Scientist: How does a small protein cover a mostly hydrophobic face of β-strands while also satisfying the charged residues at its edges? That is the problem posed by a cupin domain from Serratia fonticola.

The target is: MRNTLLDPYEDIPRIAVVTANDHPASSTFPSHTHRRSQFAYAASGTISVFTARENLVVPPQRACWIPAGIDHEMHMRGPVTMLNAFFTPDAARAAGLPDGCRVIGVSPCYKTC

The starting minibinder, 70 residues long, is: MPRLYVYSDDSSLSFESDNLFIRFEKLSEDKYSMRVKVGGDNIYHTYDKKTKQSKVKIDDPNGKEEITFN

Backbone model:
């Protein structure tokens, strides 16, 4: 099954597209890619993200950055509420976001580390 | 230019750079919001978990739009 939430939005003529969904425990998004970069927030629950180069765990209240064109698979470790922002590649570059996947921290120590 | 700031508390996460602002927020047990400011667009998104309804308000230089979807 394709990730149909992403396909309907990829051609929208906006710099950013936003979505929100609830996913049952143990649900998965099979490996896929999209033309937009993705900022995925685990508003509740934990998301495991698998790519060819790295595997990431996104705890609650943290986010994952996934650059455009990166194949990725997502597994929900419990029920997950996920909020997403999808950006054009140009917007992601202008914002200085990295070329690889990253977990975005919620800890104050990020500012000194 | 690589000045990325991440801020959080018990119910929110904010991410900011020169050209991008994102704020995620838990409004209540069943309601969440996101604000995205990028490229002149100012997007407000609320999600109601009970109804599975998203409401999106977009402010840009040309005016305002509001969209509701499930």
């Amino acid at each position: 099954m394709r990730n149909t939430l992403l396909d309907p939005y990829e051609d929208i003529p906006r710099i950013a597209v936003v979505t929100a969904n609830d996913h049952p425990a143990s649900s998965t998004f099979p490996s896929h890619t999209h033309r937009r970069s993705q900022f995925a927030y685990a508003a509740s629950g934990t998301i495991s993200v698998f790519t060819a180069r790295e595997n990431l765990v996104v705890p609650p209240q943290r986010a994952c950055w996934i650059p455009a064109g990166i194949d990725h698979e997502m597994h929900m470790r419990g029920p997950v509420t996920m909020l997403n922002a999808f950006f054009t590649p140009d917007a992601a570059r202008a914002a200085g976001l990295p070329d690889g996947c990253r977990v975005i921290g919620v800890s104050p120590c990020y500012k000194t580390c | 230019m690589p000045r990325l700031y991440v801020y959080s508390d018990d119910s929110s996460l904010s991410f900011e750079s020169d050209n991008l602002f994102i704020r995620f927020e838990k409004l209540s047990e069943d309601k969440y919001s996101m604000r995205v400011k990028v490229g002149g667009d100012n997007i407000y998104h609320t999600y109601d978990k009970k109804t599975k309804q998203s409401k999106v308000k977009i402010d840009d230089p040309n005016g305002k739009e509001e969209i509701t979807f499930n």

Colleague: The binder lays its own strands across that face, with nonpolar side chains in the middle and charged ones near the target's R14 and D22. All structures and outcomes here are computed, not measured, and reflect how a model judges each predicted interface. Each candidate is compared with the parent, the best design so far.

Scientist: What does Y32D+M34V+E65D do to the binder?

Colleague: It is far less likely to bind, by the model, and is dropped. No reliable pose emerges. In the parent, Y32 rests on the target's A43, T81 and L83, M34 on V18, L83 and N84, and E65 pairs with R14. Burying an aspartate while shrinking its neighbor is a plausible cause, though the changes aren't separated.

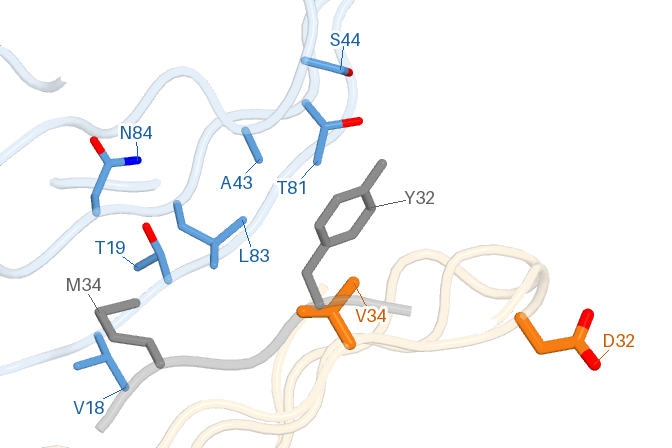
M34V and Y32D, laid onto the parent's pose near target V18, A43, T81 and L83, with old side chains gray, new ones orange and target residues blue. Here and below, any dashes link polar atoms that lie close in one sampled model; a bond that most other predictions lack is treated as absent in the text.

Scientist: And V38I?

Colleague: The predicted chance of binding is about the same, so the parent stays. Isoleucine keeps valine's contact with the target's I15 and also reaches F87 and A91. There seems to be room for the extra carbon, but little reward.

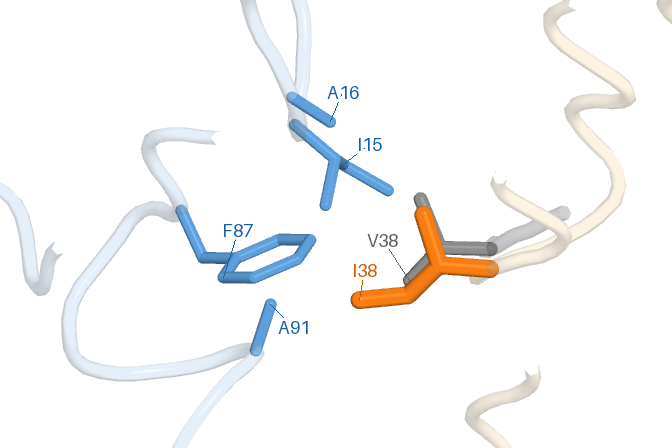
V38I beside target I15, F87 and A91.

Scientist: What about F24Y?

Colleague: It is about as likely to bind, by the model, and isn't kept. The ring still sits on the target's F39, Y41 and L83, and the hydroxyl hydrogen-bonds to the F39 backbone. That bond may only repay the cost of taking the hydroxyl out of water.

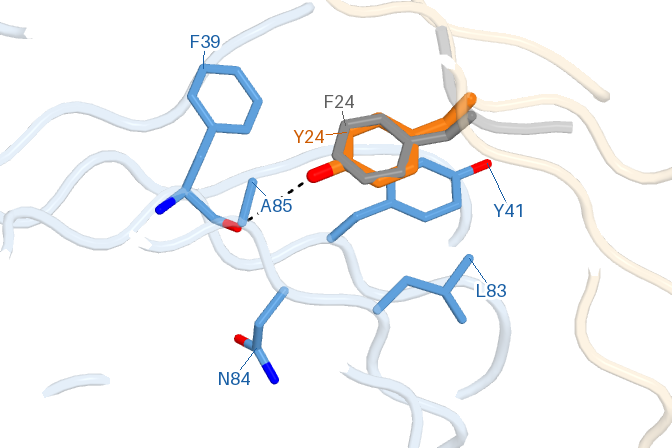
F24Y among target F39, Y41 and L83.

Scientist: How does K49R fare?

Colleague: The model sees no real difference, so lysine stays. It touches the target's D22 and hydrogen-bonds to T81, whereas arginine leaves D22 and bonds to S44 and T81. That looks like an even trade.

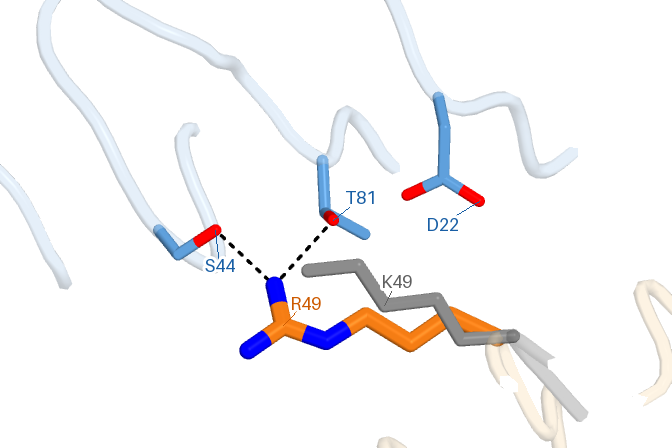
K49R near target D22, S44 and T81.

Scientist: What comes of M1L+H45L+I58Y?

Colleague: This candidate is more likely to bind, by the model, and becomes the parent. L45 keeps histidine's contacts with the target's V18, T19 and A20 and adds L83. Y58 lies against the target's R14, as isoleucine did, and position 1 has no steady contact either way. Leucine may suit that nonpolar patch better than a polar ring, but no change here is tested alone.

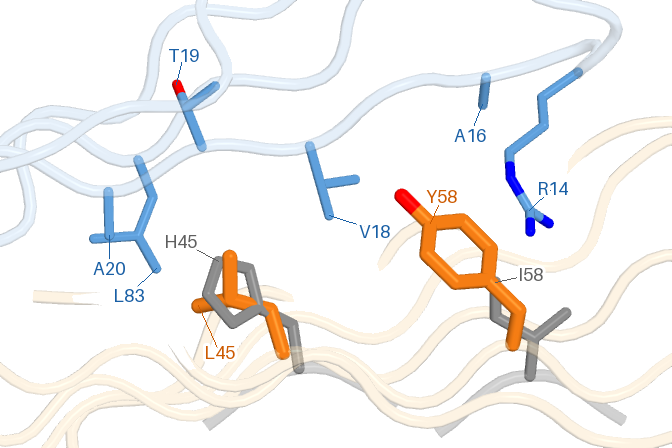
H45L and I58Y with target R14, V18, T19, A20 and L83.

Scientist: And N19L+Y32F+F69Y on that parent?

Colleague: Predicted binding is essentially unchanged, and none is kept. L19 still touches the target's A94 but cannot make asparagine's hydrogen bond to its backbone. F32 covers the target's A43, T81 and L83 as tyrosine did, and position 69 stays off the interface.

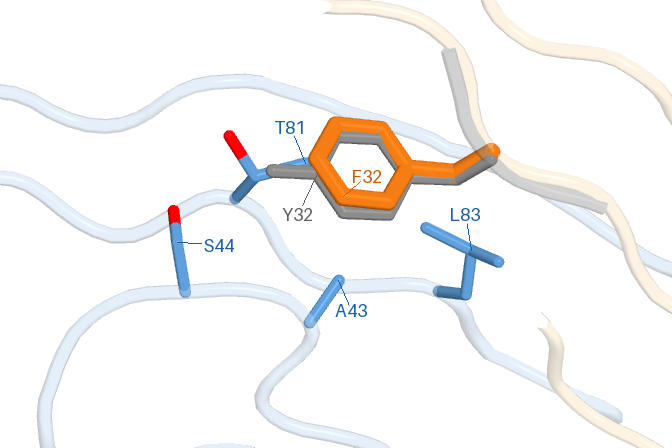
Y32F against target A43, T81 and L83.

Scientist: What does K49R do in this background?

Colleague: Again it is no more or less likely to bind, by the model, and lysine remains. Arginine makes the same exchange, giving up the target's D22 for S44 while holding T81.

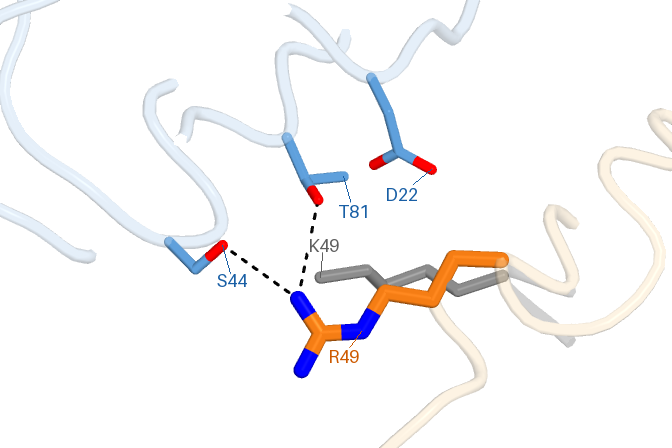
K49R with target D22, S44 and T81.

Scientist: What about L13Y+Y32R+M34E?

Colleague: The model finds it far less likely to bind, and it is discarded. It has no dependable pose to read contacts from. The parent's L13 fits against the target's Y41, R62 and A63, where tyrosine might crowd. The other changes put charges where Y32 and M34 cover the target's L83, which is probably costly, but the blame can't be divided.

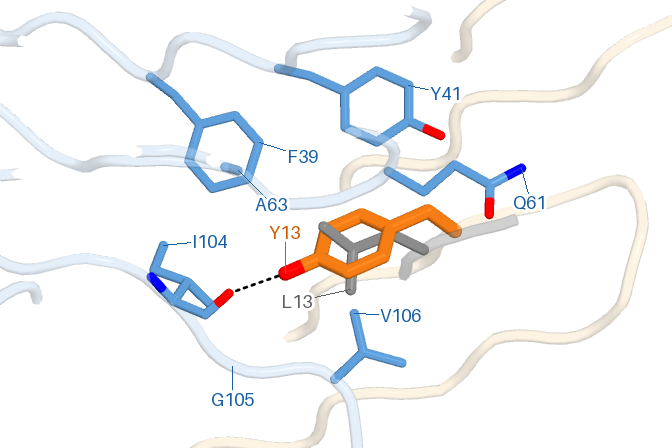
L13Y near target Y41, Q61 and A63.

Scientist: How does S17D+L20A+V38T do?

Colleague: It is less likely to bind, by the model, so the parent stands. D17 touches the target's A95 but loses serine's hydrogen bond to that backbone. A20 on the binder only grazes A95 and no longer reaches F87, while T38 shifts from the target's I15 to F87. Thinner nonpolar cover and the lost bond could both contribute, despite a hydrogen bond gained between Y58 and the target's V18 backbone.

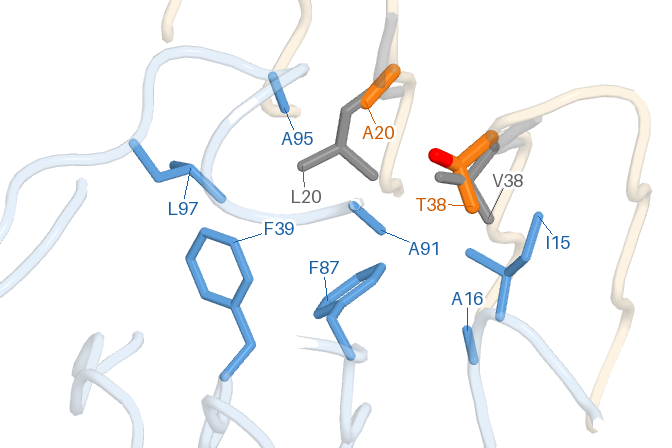
V38T and L20A around target I15, F87, A95 and L97.

Scientist: And N19V+V56W+N70L?

Colleague: By the model, that is less likely to bind, and it is set aside. V19 touches the target's A94 and A95 without the backbone hydrogen bond, though L19 lacked that too in a neutral candidate. W56 replaces valine's packing on the target's V18 with a bond to its backbone, and position 70 makes no steady contact. The binder's I43 also loses V18, L45 loses the target's A20, and E65 loses R14, so tryptophan's bulk may be disturbing its neighbors.

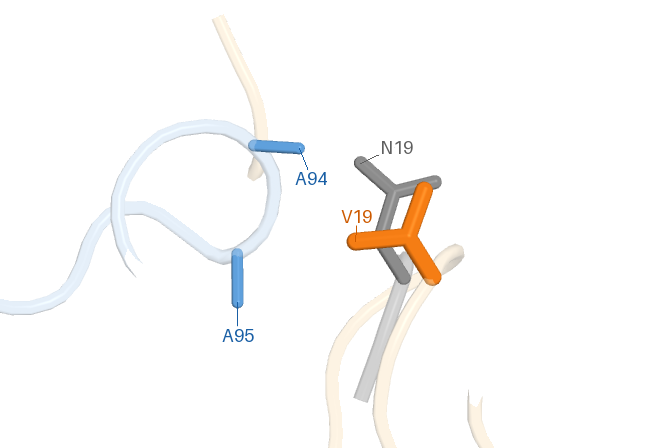
N19V beside target A94 and A95.

Scientist: What happens with F15I+Y32V+E65D?

Colleague: The predicted likelihood of binding holds level, and the parent is unchanged. I15 on the binder keeps the target's F39 and trades L97 for I104. V32 keeps the target's A43 and L83 but not T81, and D65 still pairs with R14. So E65D can be tolerated, and in this combination position 32 needs no ring.

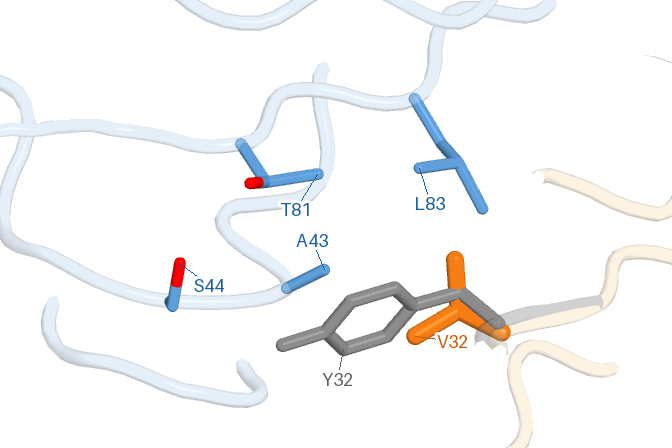
Y32V facing target A43, T81 and L83.

Scientist: And F15L alone?

Colleague: It is about as likely to bind as the parent, by the model, and isn't adopted. Like isoleucine, leucine holds the target's F39 and moves from L97 to I104. Nonpolar bulk seems to matter more here than aromaticity.

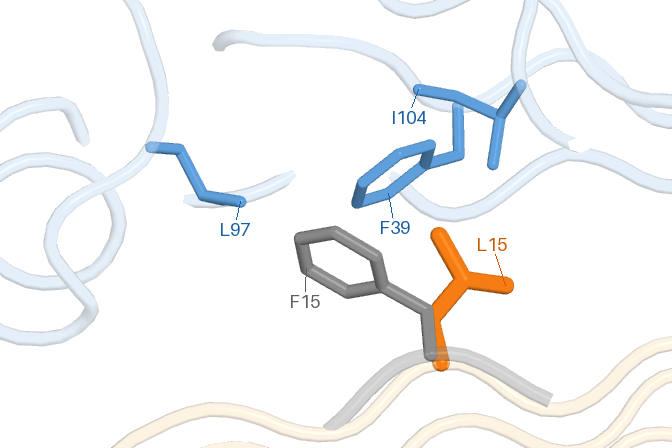
F15L among target F39, L97 and I104.

Scientist: What does E25P+K52R+F69R give?

Colleague: The model shows no clear change in the chance of binding, so the parent remains. Positions 25 and 69 have no steady target contact before or after. R52 gives up lysine's salt bridge with the target's D22, which suggests that exposed pair is dispensable, although contacts also shift elsewhere.

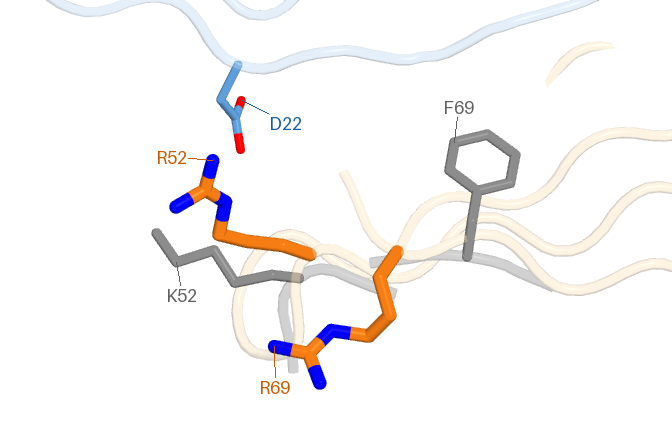
F69R and K52R, with the old binder laid onto the new pose and target D22 drawn.

Scientist: How about D10H?

Colleague: Predicted binding stays about level, and aspartate is retained. This loop residue hydrogen-bonds to the target's Q61 through its own backbone, which histidine does equally.

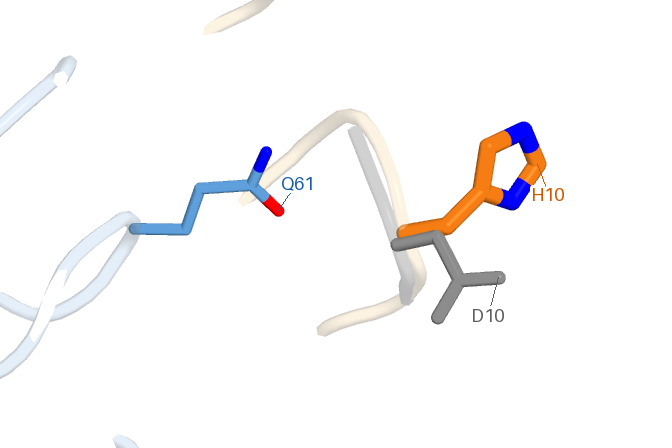
D10H next to target Q61.

Scientist: And D10S?

Colleague: It too is neither more nor less likely to bind, by the model, and isn't kept. The same backbone bond to the target's Q61 persists, so the side chain appears to matter little.

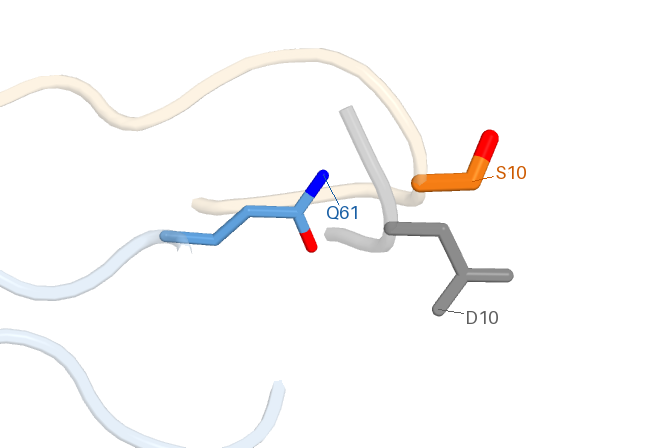
D10S next to target Q61.

Scientist: What does L13V do?

Colleague: It makes the design more likely to bind, by the model, and gives a new parent. Valine keeps the target's Y41 and exchanges R62 and A63 for Q61. The binder's F15 leaves L97 and gains Y41 and A63, while L4 replaces V6 on the target's I104, and D10 loses its bond to Q61. A shorter side chain, well suited to a strand, may let this edge settle more closely.

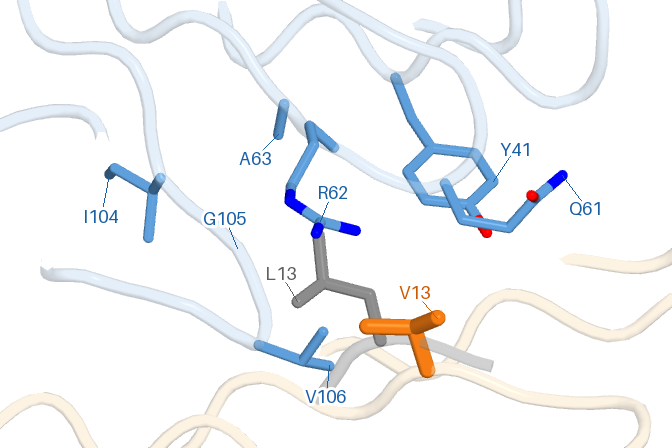
L13V near target Y41, Q61, R62 and A63.

Scientist: What about D10G+S14I+S17T from there?

Colleague: The model rates it less likely to bind, and it is dropped. Positions 10 and 14 have no steady target contact, and T17 keeps serine's hydrogen bond to the target's A95 backbone. The distant Y58 loses its bond to the target's V18 backbone, but the contacts at the changed positions don't explain the decline.

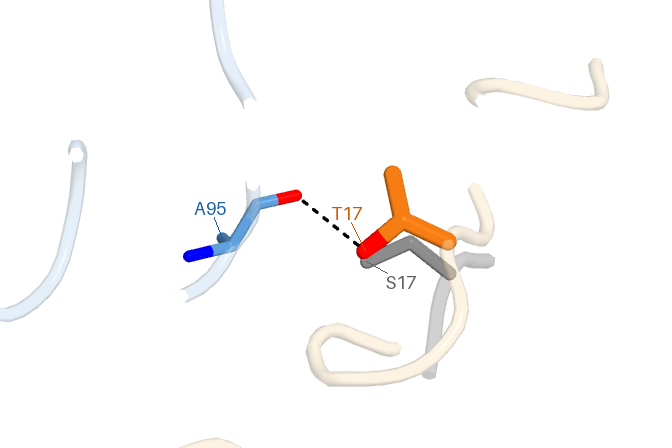
S17T beside target A95.

Scientist: And Y32F by itself?

Colleague: It is less likely to bind, by the model, so tyrosine stays. F32 holds the target's A43 and T81 but loses L83. The binder's F15 also loses Y41, and Y47 loses a hydrogen bond to the target's D22 backbone. Both F32 and V32 kept L83 in earlier neutral combinations, so seating against L83 may matter more than the hydroxyl itself.

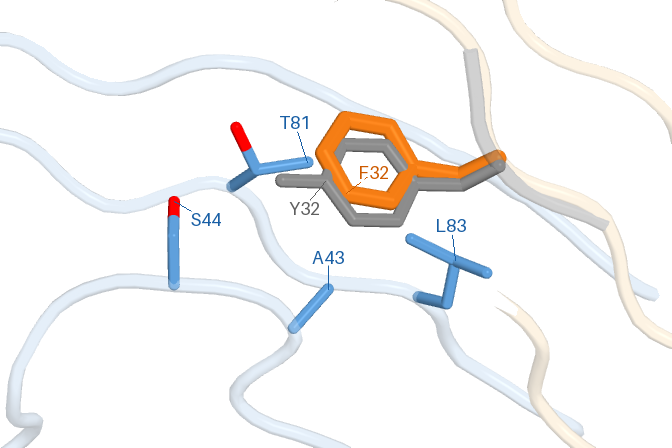
Y32F with target A43, T81 and L83.

Scientist: Which design is best overall?

Colleague: The one carrying M1L+L13V+H45L+I58Y. By the model, it is far more likely to bind than the starting design, and its predicted interface is confident.

Its sequence is: LPRLYVYSDDSSVSFESDNLFIRFEKLSEDKYSMRVKVGGDNIYLTYDKKTKQSKVKYDDPNGKEEITFN

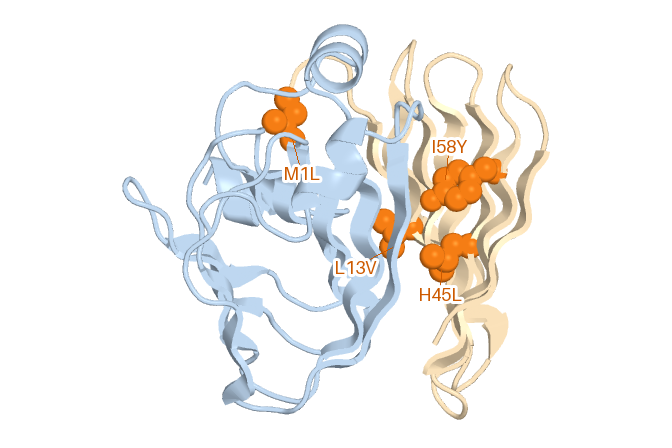
The final complex, with the target pale blue, the binder pale orange and side chains that differ from the start as orange spheres.

Scientist: So what does this target want from a binder?

Colleague: The predictions favor continuous nonpolar cover of its strands. The binder's F15, L20, I22 and F24 cover the target's F39, Y41 and F87, with leucine tolerated at 15 and tyrosine at 24. Y32 and M34 sit over the target's L83, while I43, L45 and V56 gather around V18. Compact valine is favored at binder position 13 and tyrosine over phenylalanine at 32 in the final background. L45 and Y58 are supported only as part of a group.

At the rim, the predicted interface uses binder S17, N19 and Y58 to hydrogen-bond to the target's backbone, acidic D60 and E65 to meet R14, and Y47, K49 and K52 to meet D22. Several of these polar positions tolerate substitution, and added hydrogen bonds alone bring no clear gain. The predictions argue against charges at binder positions 32 and 34, a very small residue at 20 and great bulk at 56, though each of those warnings comes from changes made in combination.